# Designing a nanobody against a Verrucomicrobiae FHA domain-containing protein

The target is an FHA domain-containing protein from a Verrucomicrobiae bacterium.

Target sequence: MALLIYKDTGGRYFDFIVPSKPFTIGRSTMADVSIPDDERMSRVHCEIRREGGHYYIRDLDSKNGTWVNQERIKKSQIKFGDKIKVGHTILAFDS

Starting nanobody, numbered sequentially along the chain: QVQLVESGGGLVQPGRSLRLSCAASGYISSRAPMAWYRQAPGKQRELVASIFGPNILIYADSVKGRFTISRDNGKNTVYLQMNSLKPEDTAVYYCNVYYGKYWGQGTQVTVSS

Folding the sequences together gives this model.
Amino acid sequence: MALLIYKDTGGRYFDFIVPSKPFTIGRSTMADVSIPDDERMSRVHCEIRREGGHYYIRDLDSKNGTWVNQERIKKSQIKFGDKIKVGHTILAFDS
Amino acid sequence: QVQLVESGGGLVQPGRSLRLSCAASGYISSRAPMAWYRQAPGKQRELVASIFGPNILIYADSVKGRFTISRDNGKNTVYLQMNSLKPEDTAVYYCNVYYGKYWGQGTQVTVSS
């Protein structure tokens, strides 16, 4: 079971179970995961999907890029322990 | 103990809007995970929208772009703004907090001409 984990400034953890179907992250309510307060995040910023038992993240031509472990990517496999940065938001990919 | 009270349901015509409210009594964190679920007759209860952390929002595909979940800053109230309502949105809408630890009684939404 894969999770996306957000740690807030107060040290609290919030998690979201990664669905088996593709889903999008963005500032817009049209994204499956919406973070409207992140002004550096594009409206529909990136997509996560499962292919062949592995997870992949793809940048959707975002303005400020999608970053995995501080490296800008267009498409990358993600593994448990990876950190994803979109806009100002950092999400850990884990189990 | 936390009690949740939903309000704002009713009968509306297709294409119209409703705003549901869910007020919590008792203590909850200002960042508590809260969600709206719905259950139509003969169907399983399904997630509609959830909010957690500072403002991380998740929507079901069936409502994406039409419904908006929000929370009052510093208050124990979550809202569901429901625009462009369709007959298939007819259901009892429930709020919960802490991933289903506490549930409200539900409020009926009926979309019919």

Every structure and outcome here reflects a computed prediction of the interface, not a laboratory measurement.

## Round 1: F52P

Is F52P, in the binder's CDR2 loop, tolerated without loss of affinity?

Result: Yes, and predicted affinity even improves greatly. F52 lies against target F14 and F16, while proline touches only F16. Its neighbours adjust: the backbones of binder G53 and P54 gain hydrogen bonds to target Y6, and P54 shifts its packing from Y6 to target D8. Binder N55 loses its hydrogen bond to target D37, and binder L57 its packing against target S34.

Proline restricts the backbone, so it may hold the loop in a shape that suits Y6. F52P enters the working design.

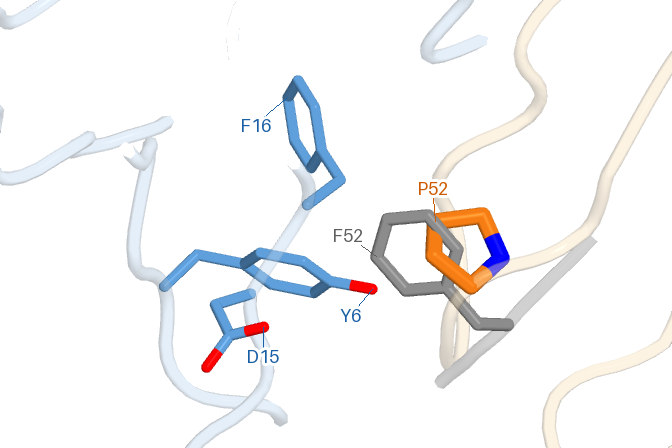
F52P near target Y6, D15 and F16, with the old binder laid onto the new pose, the old side chain gray, the new one orange and target residues blue. Only one of the repeated predictions is pictured each time, with dashes for its possible hydrogen bonds; the description keeps to bonds found in a majority of the models.

## Round 2: G53N and I58M

Do the CDR2 replacements G53N and I58M disrupt association with the target?

Result: Yes, predicted association is severely disrupted. In the working design, G53 bonds through its backbone to target Y6, and I58 rests on target F16. The variant cannot be placed reliably, so its contacts are unknown. The turn may need glycine, or F16 may prefer isoleucine's branched shape, but the effects cannot be separated. Neither replacement is kept.

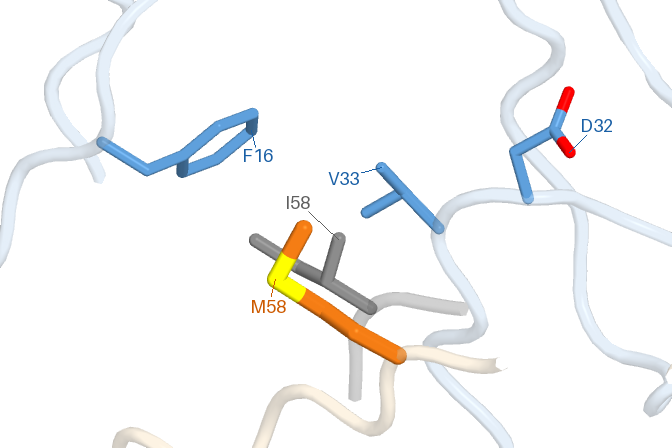
I58M with target F16, D32 and V33.

## Round 3: G53A and P54L

Can you tell whether G53A with P54L, both in CDR2, improves affinity?

Result: Predicted affinity drops sharply. Both original residues hydrogen-bond to target Y6, and P54 also lies against target D8 and F14. No dependable pose emerges for the variant. Glycine and proline often shape tight turns, which this pair may distort, though neither replacement can be blamed alone. The working design stands.

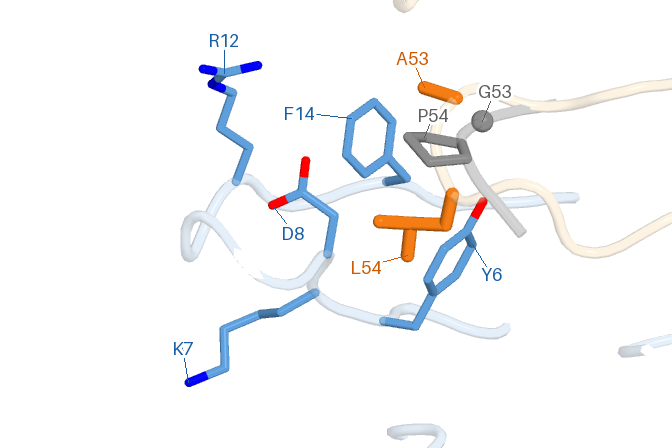
G53A and P54L laid onto the earlier design's pose, with target Y6, K7, D8, R12 and F14.

## Round 4: P52L

How would you characterise binding after P52L in CDR2?

Result: Modelled binding is greatly impaired. Leucine reaches target F14 as well as F16, and binder N55 and L57 gain packing against target D37 and S34, respectively. However, both backbone hydrogen bonds to target Y6 disappear, as does binder R31's contact with F14. Loop shape appears to matter more than added packing, and P52 stays.

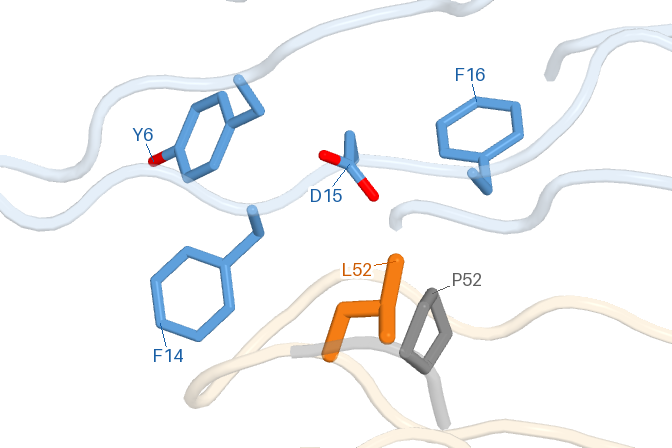
P52L with target Y6, F14, D15 and F16.

## Round 5: P54W

Should a variant with P54W in CDR2 bind worse than the working design?

Result: Yes, it is predicted to bind far worse. Proline sits against target D8 and F14 while bonding to Y6, whereas tryptophan leaves the binder without a trustworthy placement. Losing proline's constraint may unsettle the turn, and the large indole may be hard to accommodate. P54 is retained.

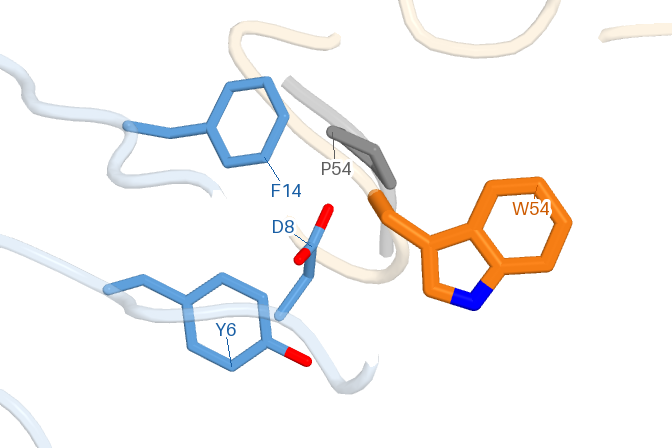
P54W with target Y6, D8 and F14.

## Round 6: L57Y

Can CDR2 accept L57Y without losing affinity?

Result: Yes, and predicted affinity rises. L57 makes a backbone-to-backbone hydrogen bond with target S34 and touches target P36. Tyrosine preserves both and adds packing against S34. Aromatic rings often sit well against proline, and this one probably covers the target loop more fully. L57Y joins F52P in the working design.

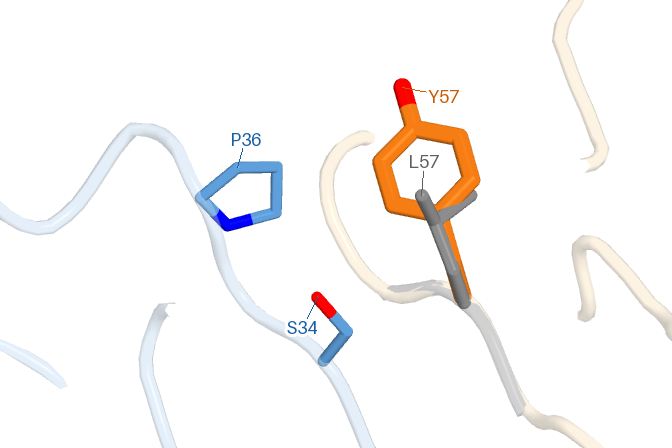
L57Y with target S34 and P36.

## Round 7: Y99F

Does Y99F, in the binder's CDR3, disrupt association?

Result: No, predicted association is essentially unaffected. Y99 hydrogen-bonds to the backbone of target D15, while phenylalanine, lacking the hydroxyl, makes no lasting contact. The bond seems to add little, perhaps because water can replace it. With no gain, the working design keeps Y99.

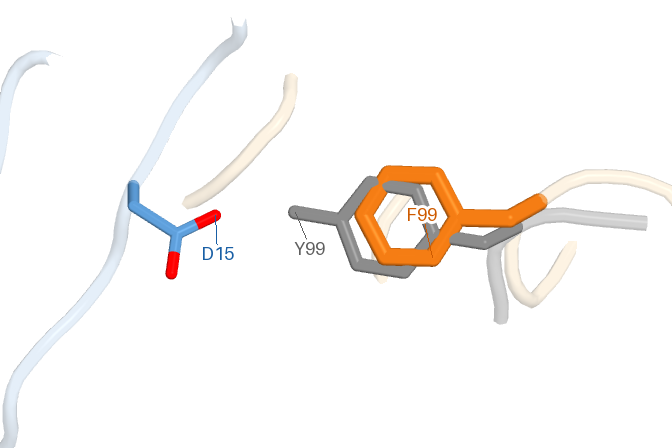
Y99F with target D15.

## Round 8: Y59R

Would you expect Y59R, in CDR2, to improve affinity?

Result: Computed affinity falls steeply. Arginine preserves tyrosine's backbone bond with target D32 and its packing against T29, but loses target S34. A backbone bond between binder framework residue G65 and target T29 also goes. The flat ring may brace this region better than a flexible, charged chain does. Y59 remains.

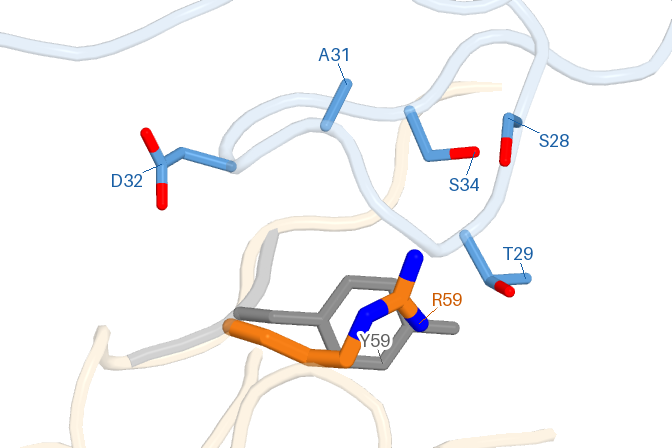
Y59R with target S28, T29, A31, D32 and S34.

## Round 9: P52F

What happens to binding when P52F restores this CDR2 position's original residue?

Result: Predicted binding is badly impaired. Proline rests on target F16, but with phenylalanine the complex is too uncertain to assign contacts. Together with rounds 1 and 4, this suggests that proline's geometry matters more than hydrophobic bulk, even with Y57 present. The working design keeps P52.

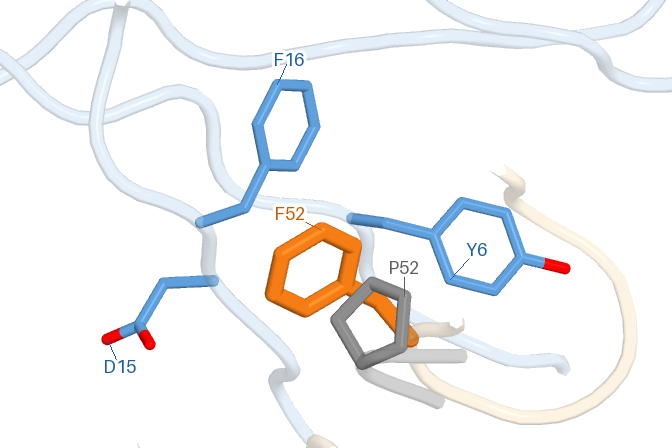
P52F with target Y6, D15 and F16.

## Round 10: N55S

Should the CDR2 variant N55S bind worse than the working design?

Result: No, it is expected to bind about equally well. N55 only grazes target S34, I35, P36 and D37, and serine brushes the first three. With so little contact, a shorter polar side chain probably has little to lose. The replacement is not carried forward.

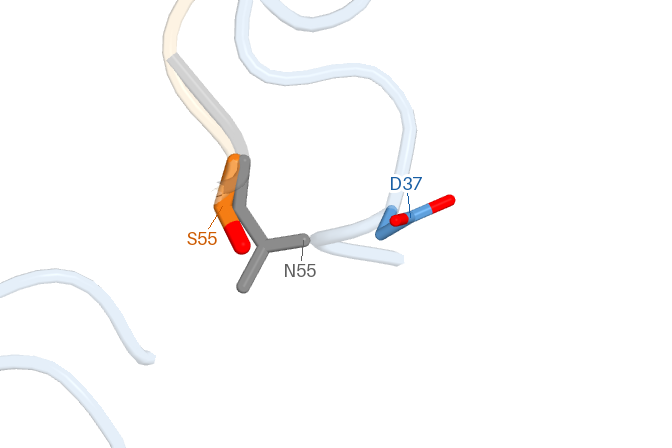
N55S with target D37.

## Round 11: Y57W

Is Y57W, in CDR2, tolerated without loss of affinity?

Result: No, much of the predicted affinity is lost. Like tyrosine, tryptophan lies against target S34 and P36 and keeps the backbone bond to S34, so the contacts do not explain the drop. The larger ring may fit less comfortably. Y57 stays.

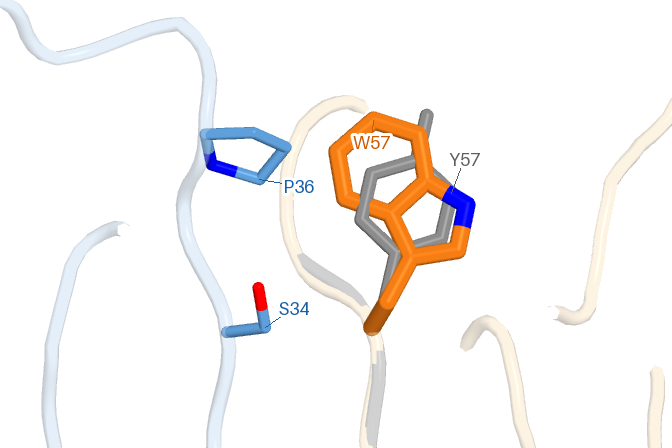
Y57W with target S34 and P36.

## Round 12: Y99I

Does Y99I, in CDR3, disturb association with the target?

Result: No, modelled association is about the same. Isoleucine gives up the hydrogen bond to target D15's backbone and finds no stable contact instead. Neither tyrosine's hydroxyl nor its ring seems important here. The working design is unchanged.

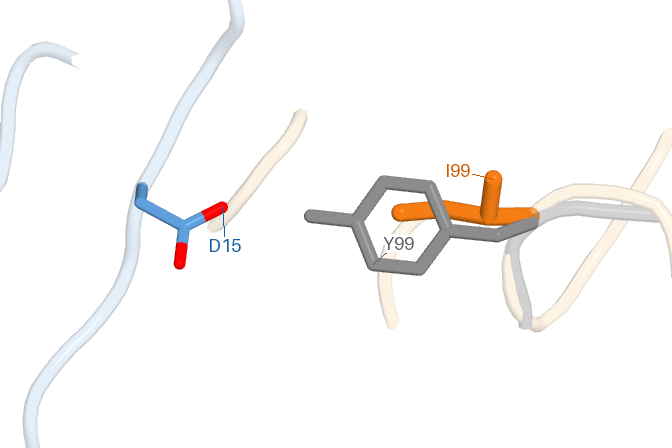
Y99I with target D15.

## Round 13: Y57V

Could you say whether Y57V, in CDR2, improves affinity?

Result: Predicted affinity drops a long way. Valine retains the backbone bond and packing with target S34 but loses target P36, probably because it is too short. Since tryptophan also fares poorly, the position seems to need a particular fit rather than sheer size. Y57 is kept.

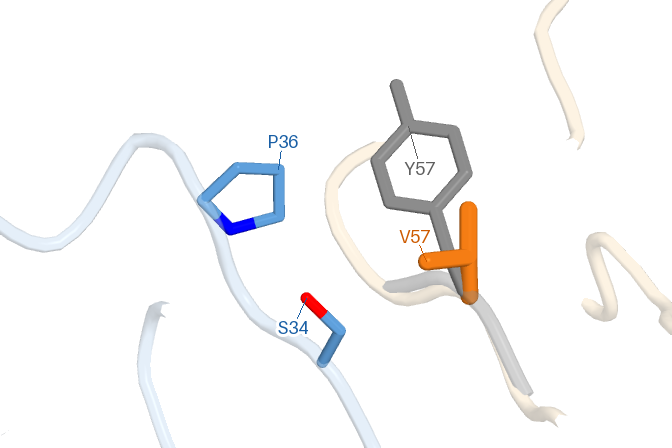
Y57V with target S34 and P36.

## Round 14: P54G

How would you describe the effect of P54G, in CDR2, on binding?

Result: Computed binding is severely impaired. Proline's bond to target Y6 and its packing against D8 and F14 give way to glancing contact with Y6 and F14. Binder P52 also loses target F16, although binder N55 gains packing and a hydrogen bond with target D37.

Both tiny glycine and bulky tryptophan do badly here, so crowding cannot be the whole explanation. Loss of proline's ring is the likelier shared cause. P54 stays.

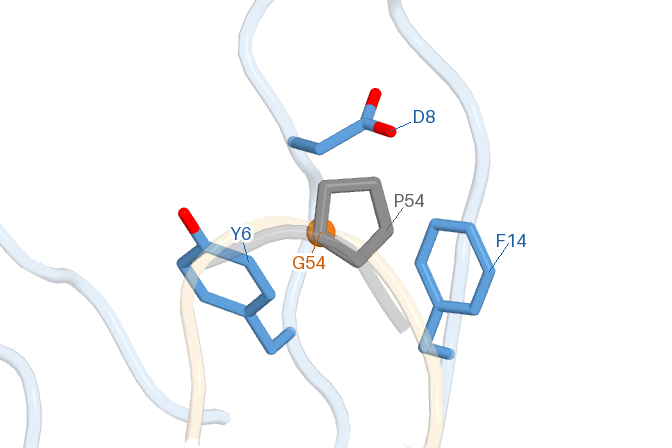
P54G with target Y6, D8 and F14.

## Round 15: R31G and Y99R

Should a variant with R31G in CDR1 and Y99R in CDR3 bind worse than the working design?

Result: No, it is predicted to bind better. R31 forms a salt bridge with target D8 and touches F14, but also sits near the target's positively charged R12. Glycine merely skims R12 and F14, and binder P54 loses its packing against D8. Meanwhile, R99 hydrogen-bonds to target D15's backbone, as tyrosine does, and adds a salt bridge to its acidic side chain.

The gain could come from relieved repulsion, the new charge pair or both, since neither replacement is tested alone. Both enter the working design.

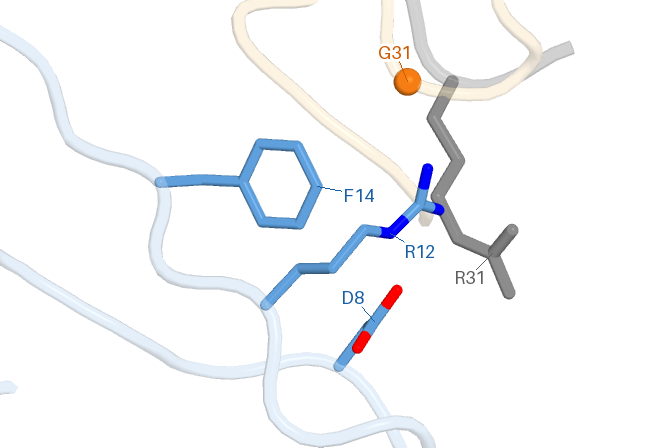
R31G with target D8, R12 and F14.

## Round 16: P54R and Y59S

Are P54R and Y59S, both in CDR2, tolerated without loss of affinity?

Result: No, the predicted loss is large. R54 gains a salt bridge with target D8 but gives up proline's bond to target Y6 and its contact with F14. S59 keeps the backbone bond with target D32 but lacks tyrosine's packing against T29 and S34. Earlier rounds show both positions to be sensitive, so either could be responsible. Neither replacement is kept.

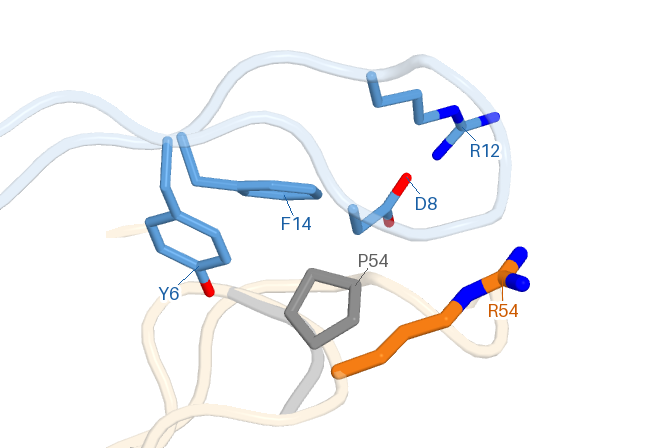
P54R with target Y6, D8, R12 and F14.

## What this target wants from a binder

The best design carries R31G, F52P, L57Y and Y99R. It is predicted to bind far better than the starting nanobody, and its interface is modelled with confidence.

Final sequence: QVQLVESGGGLVQPGRSLRLSCAASGYISSGAPMAWYRQAPGKQRELVASIPGPNIYIYADSVKGRFTISRDNGKNTVYLQMNSLKPEDTAVYYCNVYRGKYWGQGTQVTVSS

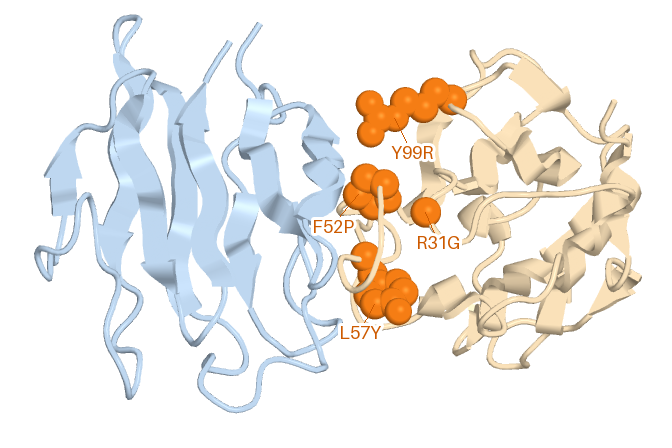
The whole final complex, with the target pale blue, the binder pale orange and side chains that differ from the start as orange spheres.

The predictions favor an interface carried mainly by CDR2. Binder P52, G53 and P54 form a compact turn against the target's aromatic Y6, F14 and F16, offering backbone hydrogen bonds to Y6. Binder I56 and I58 add hydrophobic packing against F16, though neither is tested alone.

Along the target loop from T29 to P36, the predictions favor tyrosines at binder positions 57 and 59, combining ring packing with backbone bonds to target S34 and D32. The binder's framework adds a salt bridge from K64 to target D32 and a backbone bond from G65 to target T29. Glycine at binder position 31, near target R12, is favored jointly with arginine at 99, opposite target D15.

The predictions tolerate serine at binder position 55 and, relative to tyrosine, phenylalanine or isoleucine at 99. They argue against replacing either CDR2 proline, putting tryptophan or valine at 57, or putting arginine at 59, even when a replacement keeps most contacts or gains new ones.